# A minibinder against a Deinococcus N-acetyltransferase

The starting design is a 66-residue helical minibinder that lays its second and third helices against an N-acetyltransferase from Deinococcus. All structures here are models, so every effect on binding is a prediction rather than a measurement.

Target sequence: MTHPIHLARPDCAAELLALQRLCFQSESDLIGGRPIPPLTQTLQSMEEDLKHQTVLLIQDISGRIVGSVRAFLKAGTCHVGRLMVHPDLQGKGLGRALMQAIEQHFPHAERYELFTGKVSTRNIALYQKLGYSIFKEQDVAEDVTLVFMEKPGLQAAL

Starting design: LKEFETLEEAVEYYKEKAKERGKLSKSSYLALQDAFNYAIKNNLSAKELAFLIRWAMLEIKGGFED

The two are predicted to dock like this:
Amino acid sequence: MTHPIHLARPDCAAELLALQRLCFQSESDLIGGRPIPPLTQTLQSMEEDLKHQTVLLIQDISGRIVGSVRAFLKAGTCHVGRLMVHPDLQGKGLGRALMQAIEQHFPHAERYELFTGKVSTRNIALYQKLGYSIFKEQDVAEDVTLVFMEKPGLQAAL
Amino acid sequence: LKEFETLEEAVEYYKEKAKERGKLSKSSYLALQDAFNYAIKNNLSAKELAFLIRWAMLEIKGGFED
């Protein structure tokens, strides 16, 4: 399966935001339809992320964005977030490919960190297969817990 | 978990909490502003705003603090 992975251009912001709203609606649905930050992000905020983060994308044959991930490095930690794959293309290895690509863009990070909902067991399983381990949990509501996961940097394993 | 009777009470509380953390990066400021503006525009409950902001603050603490 070959899906070329590209750096996002600044003019991708509106399309990325549309994909983000589509992909994170299912996460919101798991918690009773409560809005979460990926669903409240504005175009201005996405444009700022594109200026200051590394954003990768996958396009389908028609050139439509169908997958994305983004990250930034701070104090030796690469913070990865907003992994998204169009619902019609899930289960085809695109999420793994995006995660591997974003880690390769930060080969000198001391560690990689992300979080996801505790109920998102498919996401947790993907990250565990990629070498991430849960190191912290944080309640954000009585019935909603986030799990934080980390992976040592490629060079720190030495 | 902090509870509030009205959306306005929750908005004021979390604005003050954000100010206490010092100067926010532009990305962090916009993330919080997006959450507040969404809550007001969509007339969310104080409980829904508190949830949204707690989540947003975790993203900021993990990546956007200076």

On binder helix 2, K26, L30, D34 and Y38 follow the target's surface from E48 back to P35. On helix 3, F51, L52, W55 and L58 cover a largely nonpolar patch that includes the target's I36, P37, F115, V140 and F148, while binder E59 pairs with target R82. Each variant is built on the best design so far, the incumbent, and compared with it.

## Helix 3 and the surface it covers

What happens with L to I at position 58 and F to I at position 64?

Prediction: The variant ranks about level, and the starting design stays. Binder I58 keeps leucine's contacts with the target's Q138 and F148 and adds F115 and L146, while loop position 64 gives up a marginal touch on target K74. This nonpolar patch seems to accept either isomer.

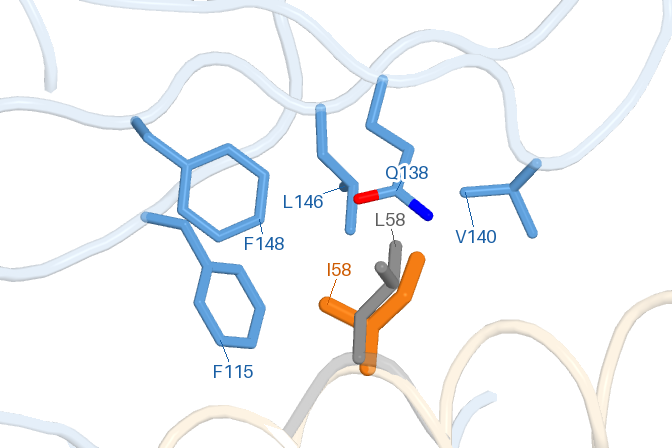
L to I at position 58 near target F115, Q138, L146 and F148, with the old side chain gray, the new one orange and target residues blue. Here and below, any dashes link polar atoms that lie close in one sampled model; some don't hold up in repeat predictions, and the text doesn't count them.

How does the design fare with K to R at position 26, F to Q at 51, F to L at 64 and D to S at 66?

Prediction: It ranks higher and becomes the incumbent, carrying all four forward. Binder R26 preserves the salt bridge to target E48. Binder Q51 loses the ring's packing on target I31, I36 and V144 but hydrogen-bonds to the backbone of target P35, a bond phenylalanine's side chain cannot make. In the loop, S66 drops a salt bridge to target K74, and L64 bonds to that lysine through its backbone. No single substitution can take the credit.

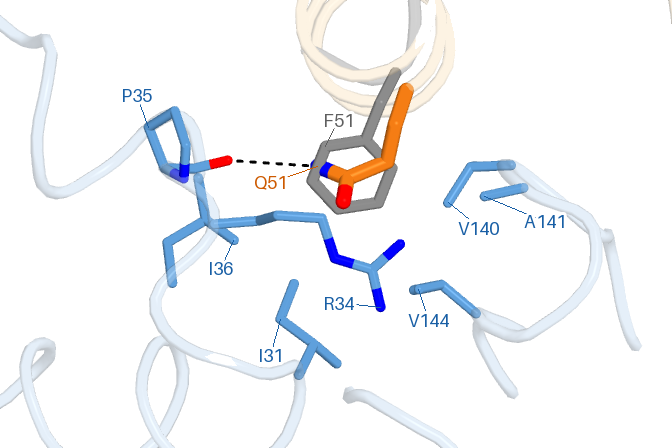
F to Q at position 51 among target I31, R34, P35, I36 and V140.

What about R to H at position 26 with L to W at 52?

Prediction: Predicted affinity is much lower, and the model finds no reliable placement. Mostly uncharged histidine is a poor replacement in the bridge to target E48. Tryptophan may also be too bulky where leucine fits against target I36, P37 and T40.

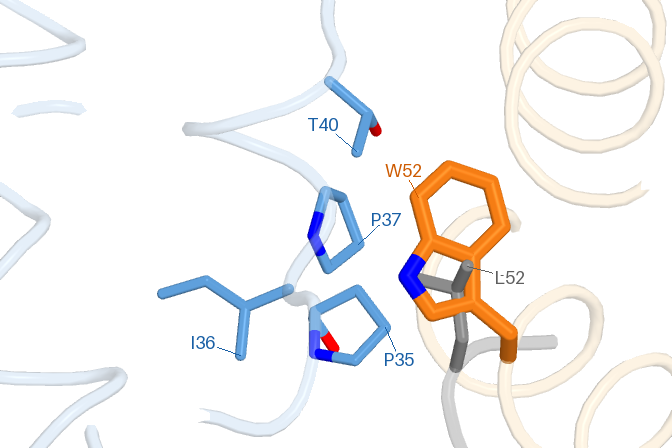
L to W at position 52 beside target P35, I36, P37 and T40.

What follows from L to R at position 58 and E to Y at 59?

Prediction: The variant is far inferior by the score, with its docking uncertain. Arginine brings charge to where leucine meets target Q138 and F148, and tyrosine removes the acid that pairs with target R82. Either could be responsible.

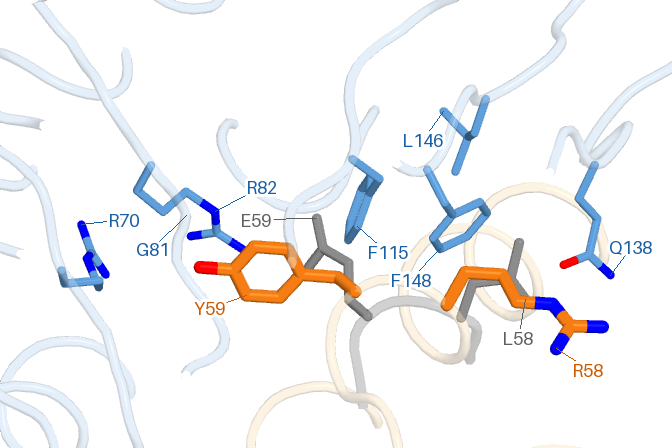
L to R at position 58 and E to Y at 59, with target R82, F115, Q138 and F148.

## Around the target's P35 to S45 stretch

How does L to V at position 44 work out alongside A to K at 56?

Prediction: This pair ranks far lower. Binder V44 still meets target P35, and K56 packs on target P37, which alanine only grazes, and hydrogen-bonds to target T40. However, binder Q51 loses its bond to target P35 and its contact with V140. The long lysine may disturb the seating of helix 3.

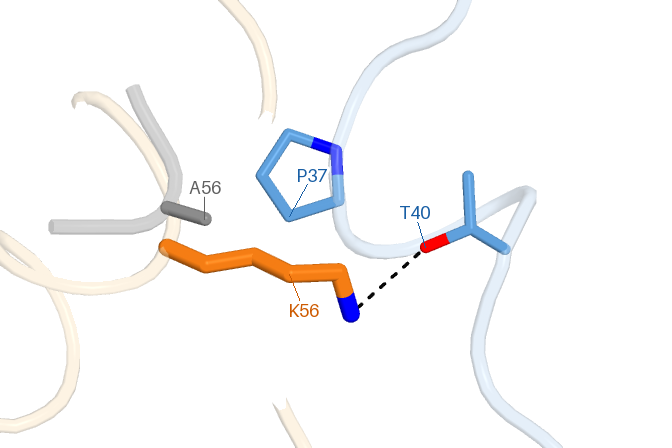
A to K at position 56 next to target P37 and T40.

What if helix 2 takes D to S at position 34, A to K at 35 and Y to D at 38?

Prediction: Predicted affinity falls sharply, and no binding arrangement is trustworthy. In the incumbent, binder D34 hydrogen-bonds to target T42 and S45, Y38 covers target P35 and T40, and A35 lies just at T40. Serine may be too short for those bonds, and the two new charges probably suit that surface poorly.

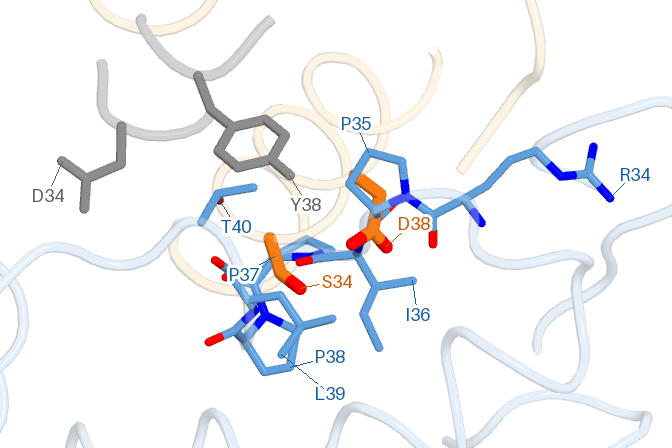
D to S at position 34 and Y to D at 38, laid onto the earlier design's pose near target P35, P37 and T40.

What comes of L to K at position 30, R to A at 54, L to Y at 58 and E to P at 65?

Prediction: The variant ranks far lower and cannot be placed with confidence. It replaces the leucine lying on target Q44, S45 and E48, removes the arginine that bonds to target V140's backbone, enlarges the side chain facing target F148 and stiffens the loop near target K74. These effects cannot be separated.

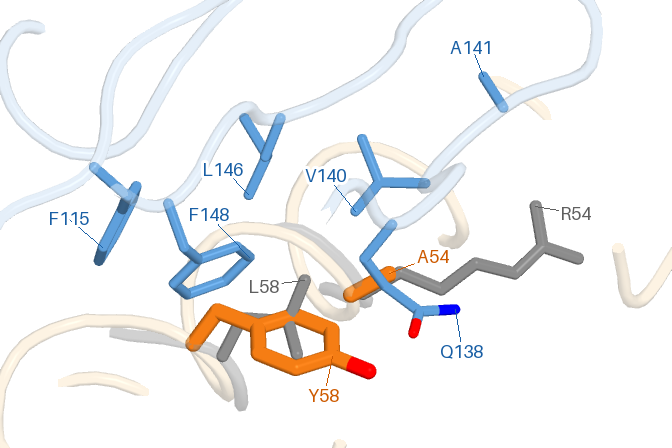
L to Y at position 58 and R to A at 54, with target Q138, V140 and F148.

How do Y to W at position 38 and E to W at 59 compare with the incumbent?

Prediction: Together they are far inferior by the score. Binder W38 keeps tyrosine's partners, target P35 and T40. Binder W59 rests on target G81 and F115 but gives up P37 and the salt bridge to R82, making the lost charge pair the likelier cause.

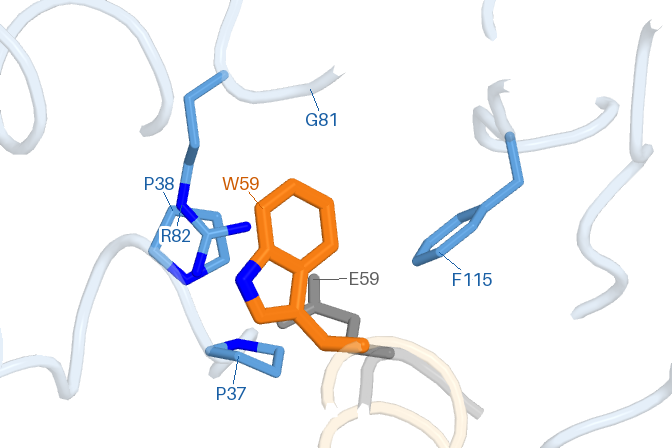
E to W at position 59 among target P37, G81, R82 and F115.

What is the effect of A to L at position 31 with K to G at 61?

Prediction: Predicted affinity is higher, and both substitutions pass into a new incumbent. Alanine only brushes target S45, whereas binder L31 reaches target P37 and Q41, plausibly filling spare room. Loop position 61 loses a faint touch on target K74. The gain comes even though binder D34 loses its bond to target S45 and binder E59 leaves target P37.

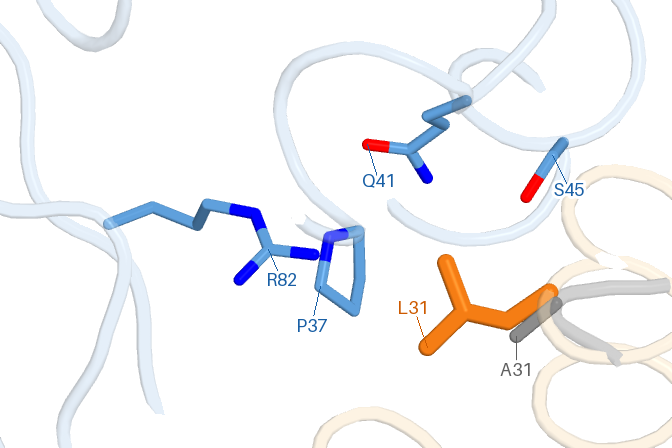
A to L at position 31 near target P37, Q41 and S45.

## The contact face of helix 3

What results from Q to Y at position 51 and W to T at 55?

Prediction: The variant ranks much lower. Binder Y51 picks up target I31, I36 and V144 but forfeits the bond to P35. Binder W55 spans the target's I36, P37, F115, V140, V144 and L146, and threonine retains only P37. Uncovering so much nonpolar surface is probably costly.

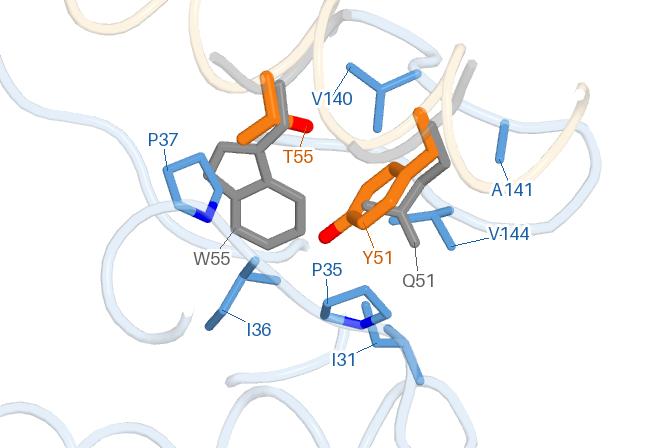
Q to Y at position 51 and W to T at 55, with target I31, I36, P37 and V144.

What about R to S at position 26, L to I at 52, R to P at 54 and E to H at 59?

Prediction: Predicted affinity is far lower. The salt bridges to target E48 and R82 both become hydrogen bonds. Binder I52 meets target P35 in place of I36, P37 and T40, and P54, whose proline ring tends to distort a helix, loses the bond to target V140. Binder Q51's bond to target P35 also goes, so the damage may be spread widely.

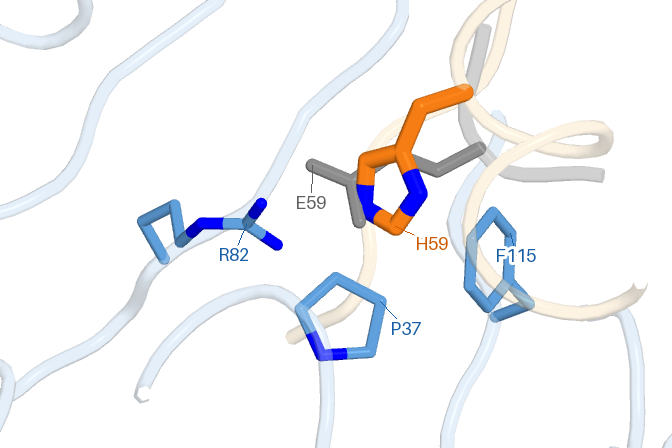
E to H at position 59 beside target P37, R82 and F115.

Where do E to L at position 59, G to Y at 61 and E to W at 65 leave the design?

Prediction: They leave it far inferior by the score, and the binder shifts. Binder W65 leaves target K74 for a broad contact including F24, I36 and F115, while Y61 finds no steady partner. Binder L59 packs on target P37 and F115 but cannot pair with R82, and binder Q51 loses its bond to target P35. The new packing apparently fails to repay these losses.

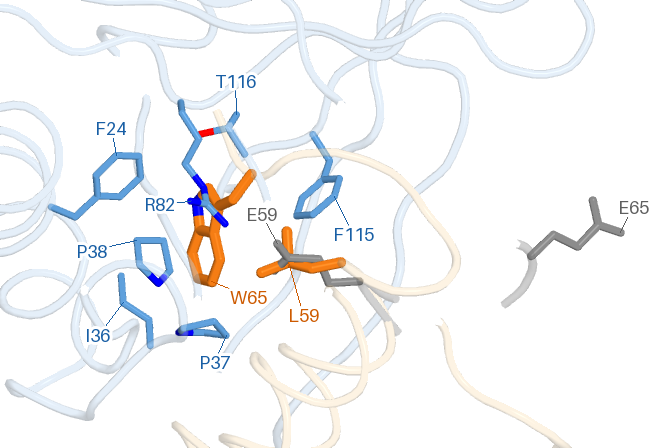
E to W at position 65 and E to L at 59 near target F24, I36, R82 and F115, with the old binder laid onto the new pose.

## The charged contacts

What happens with R to L at position 26 and E to D at 65?

Prediction: This variant ranks far lower, and its position on the target is unresolved. Leucine cannot form a salt bridge with target E48. That seems more serious than shortening the loop acid that rests on target K74, though neither is tested alone.

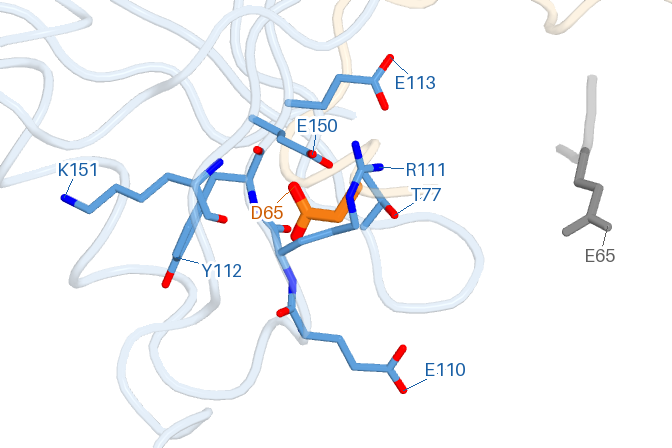
E to D at position 65, laid onto the earlier design's pose, with target T77, R111, E113 and K151.

How do L to A at position 52 and E to D at 59 turn out?

Prediction: Predicted affinity drops steeply. Binder D59 keeps both the bridge to target R82 and the contact with F115. Binder A52 only skims target P35 and P37, so losing leucine's packing on target I36, P37 and T40 is the more evident explanation.

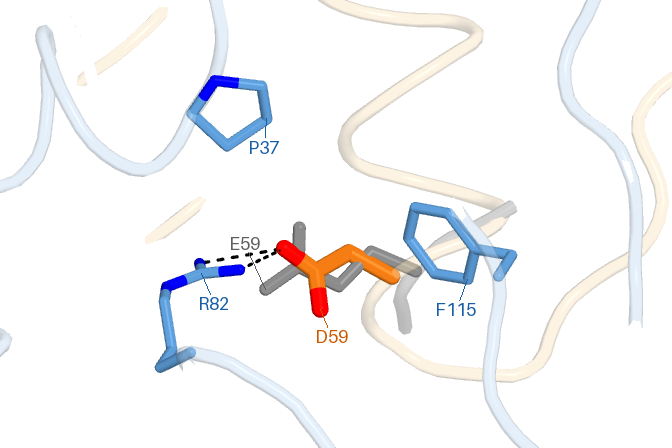
E to D at position 59 with target P37, R82 and F115.

What follows from D to E at position 34, Q to G at 51 and E to D at 65?

Prediction: The combination is far inferior by the score. Binder E34 keeps the bonds to target T42 and adds one to S45, while D65 drifts from target K74. Binder G51 has no side chain to bond to target P35 or cover A141, and glycine also destabilizes helices, which may outweigh the added bond.

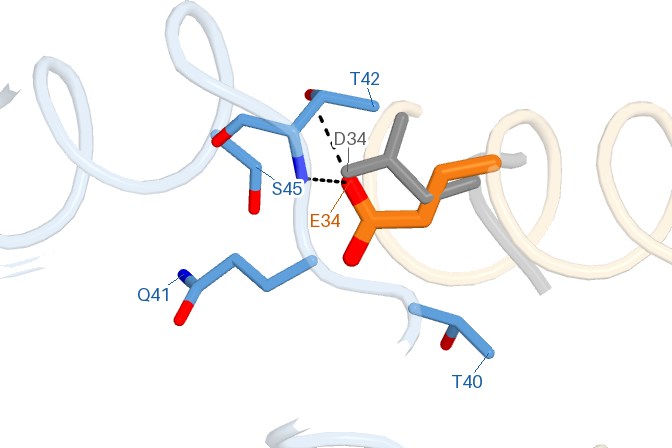
D to E at position 34 beside target T40, Q41, T42 and S45.

## The binder's loops and the target's V140

What do A to V at position 18, G to I at 62 and L to F at 64 do?

Prediction: The variant ranks higher and becomes the incumbent with all three. Binder F64 packs on target Q138 and V140, whereas leucine only grazes K74, and binder W55 gives up V140. Neither V18 nor I62 contacts the target steadily. The starting design also has F64, without this packing, so the surrounding residues may help position the ring.

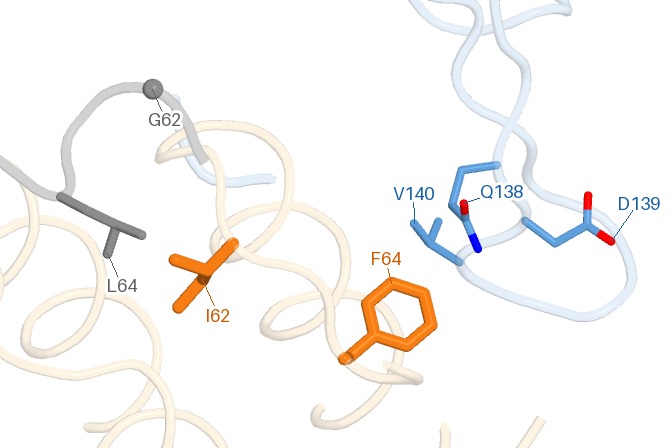
L to F at position 64 and G to I at 62 near target Q138, D139 and V140, with the old binder laid onto the new pose.

How does the design respond to N to G at position 43, Q to F at 51 and I to Y at 60?

Prediction: Predicted affinity is lower. Position 43 stays clear of the target, and binder Y60 gains a hydrogen bond to target D49 and packing on F72. Binder F51 recovers target I31, I36 and V144 at the expense of the P35 bond, while binder W55 and L58 lose target V144 and L146, respectively. The result fits a preference for glutamine at 51 without proving it.

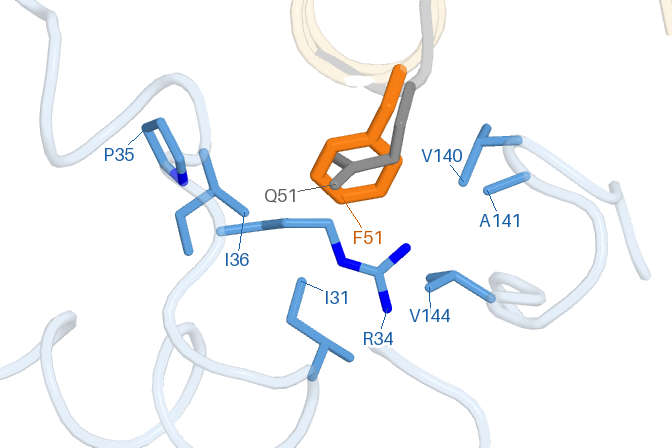
Q to F at position 51 among target I31, R34, P35, I36 and V144.

## What this target wants

The best design overall is the incumbent that adds V18, I62 and F64. It ranks far higher than the start, and its interface is modeled with confidence. It also carries R26, L31, Q51, G61 and S66.

Final design: LKEFETLEEAVEYYKEKVKERGKLSRSSYLLLQDAFNYAIKNNLSAKELAQLIRWAMLEIGIGFES

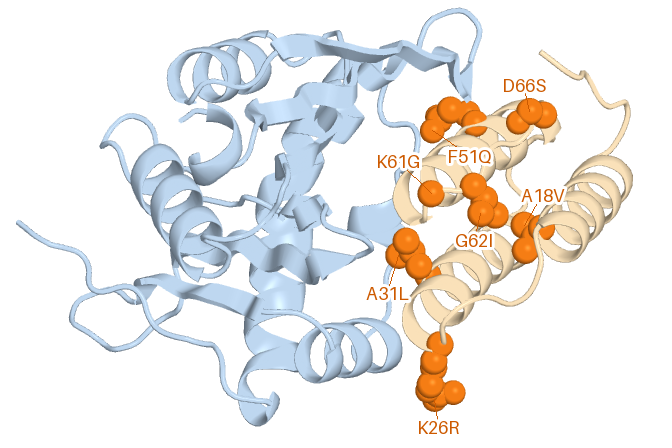
The final complex, with the target pale blue, the binder pale orange and side chains that differ from the start as orange spheres.

Because substitutions always come in groups, the preference at any one position is an inference. On binder helix 2, the predictions favor a positive side chain at 26 for target E48, leucines at 30 and 31, an acid at 34 for target T42 and tyrosine at 38 over target P35.

On helix 3, they favor glutamine at 51 and arginine at 54 to bond to the backbone of target P35 and V140. The nonpolar patch appears to want leucine at 52, tryptophan at 55, a small residue at 56 and leucine or isoleucine at 58. Glutamate at 59 pairs with target R82, and phenylalanine at loop position 64 can extend the packing to target Q138 and V140.

The predictions argue against removing the charge at binder position 26 or 59, shrinking 52 or 55, crowding 52, 56 or 58, and placing glycine or proline on the contact face of helix 3. Above all, they discourage adding contacts at the expense of these salt bridges and backbone hydrogen bonds.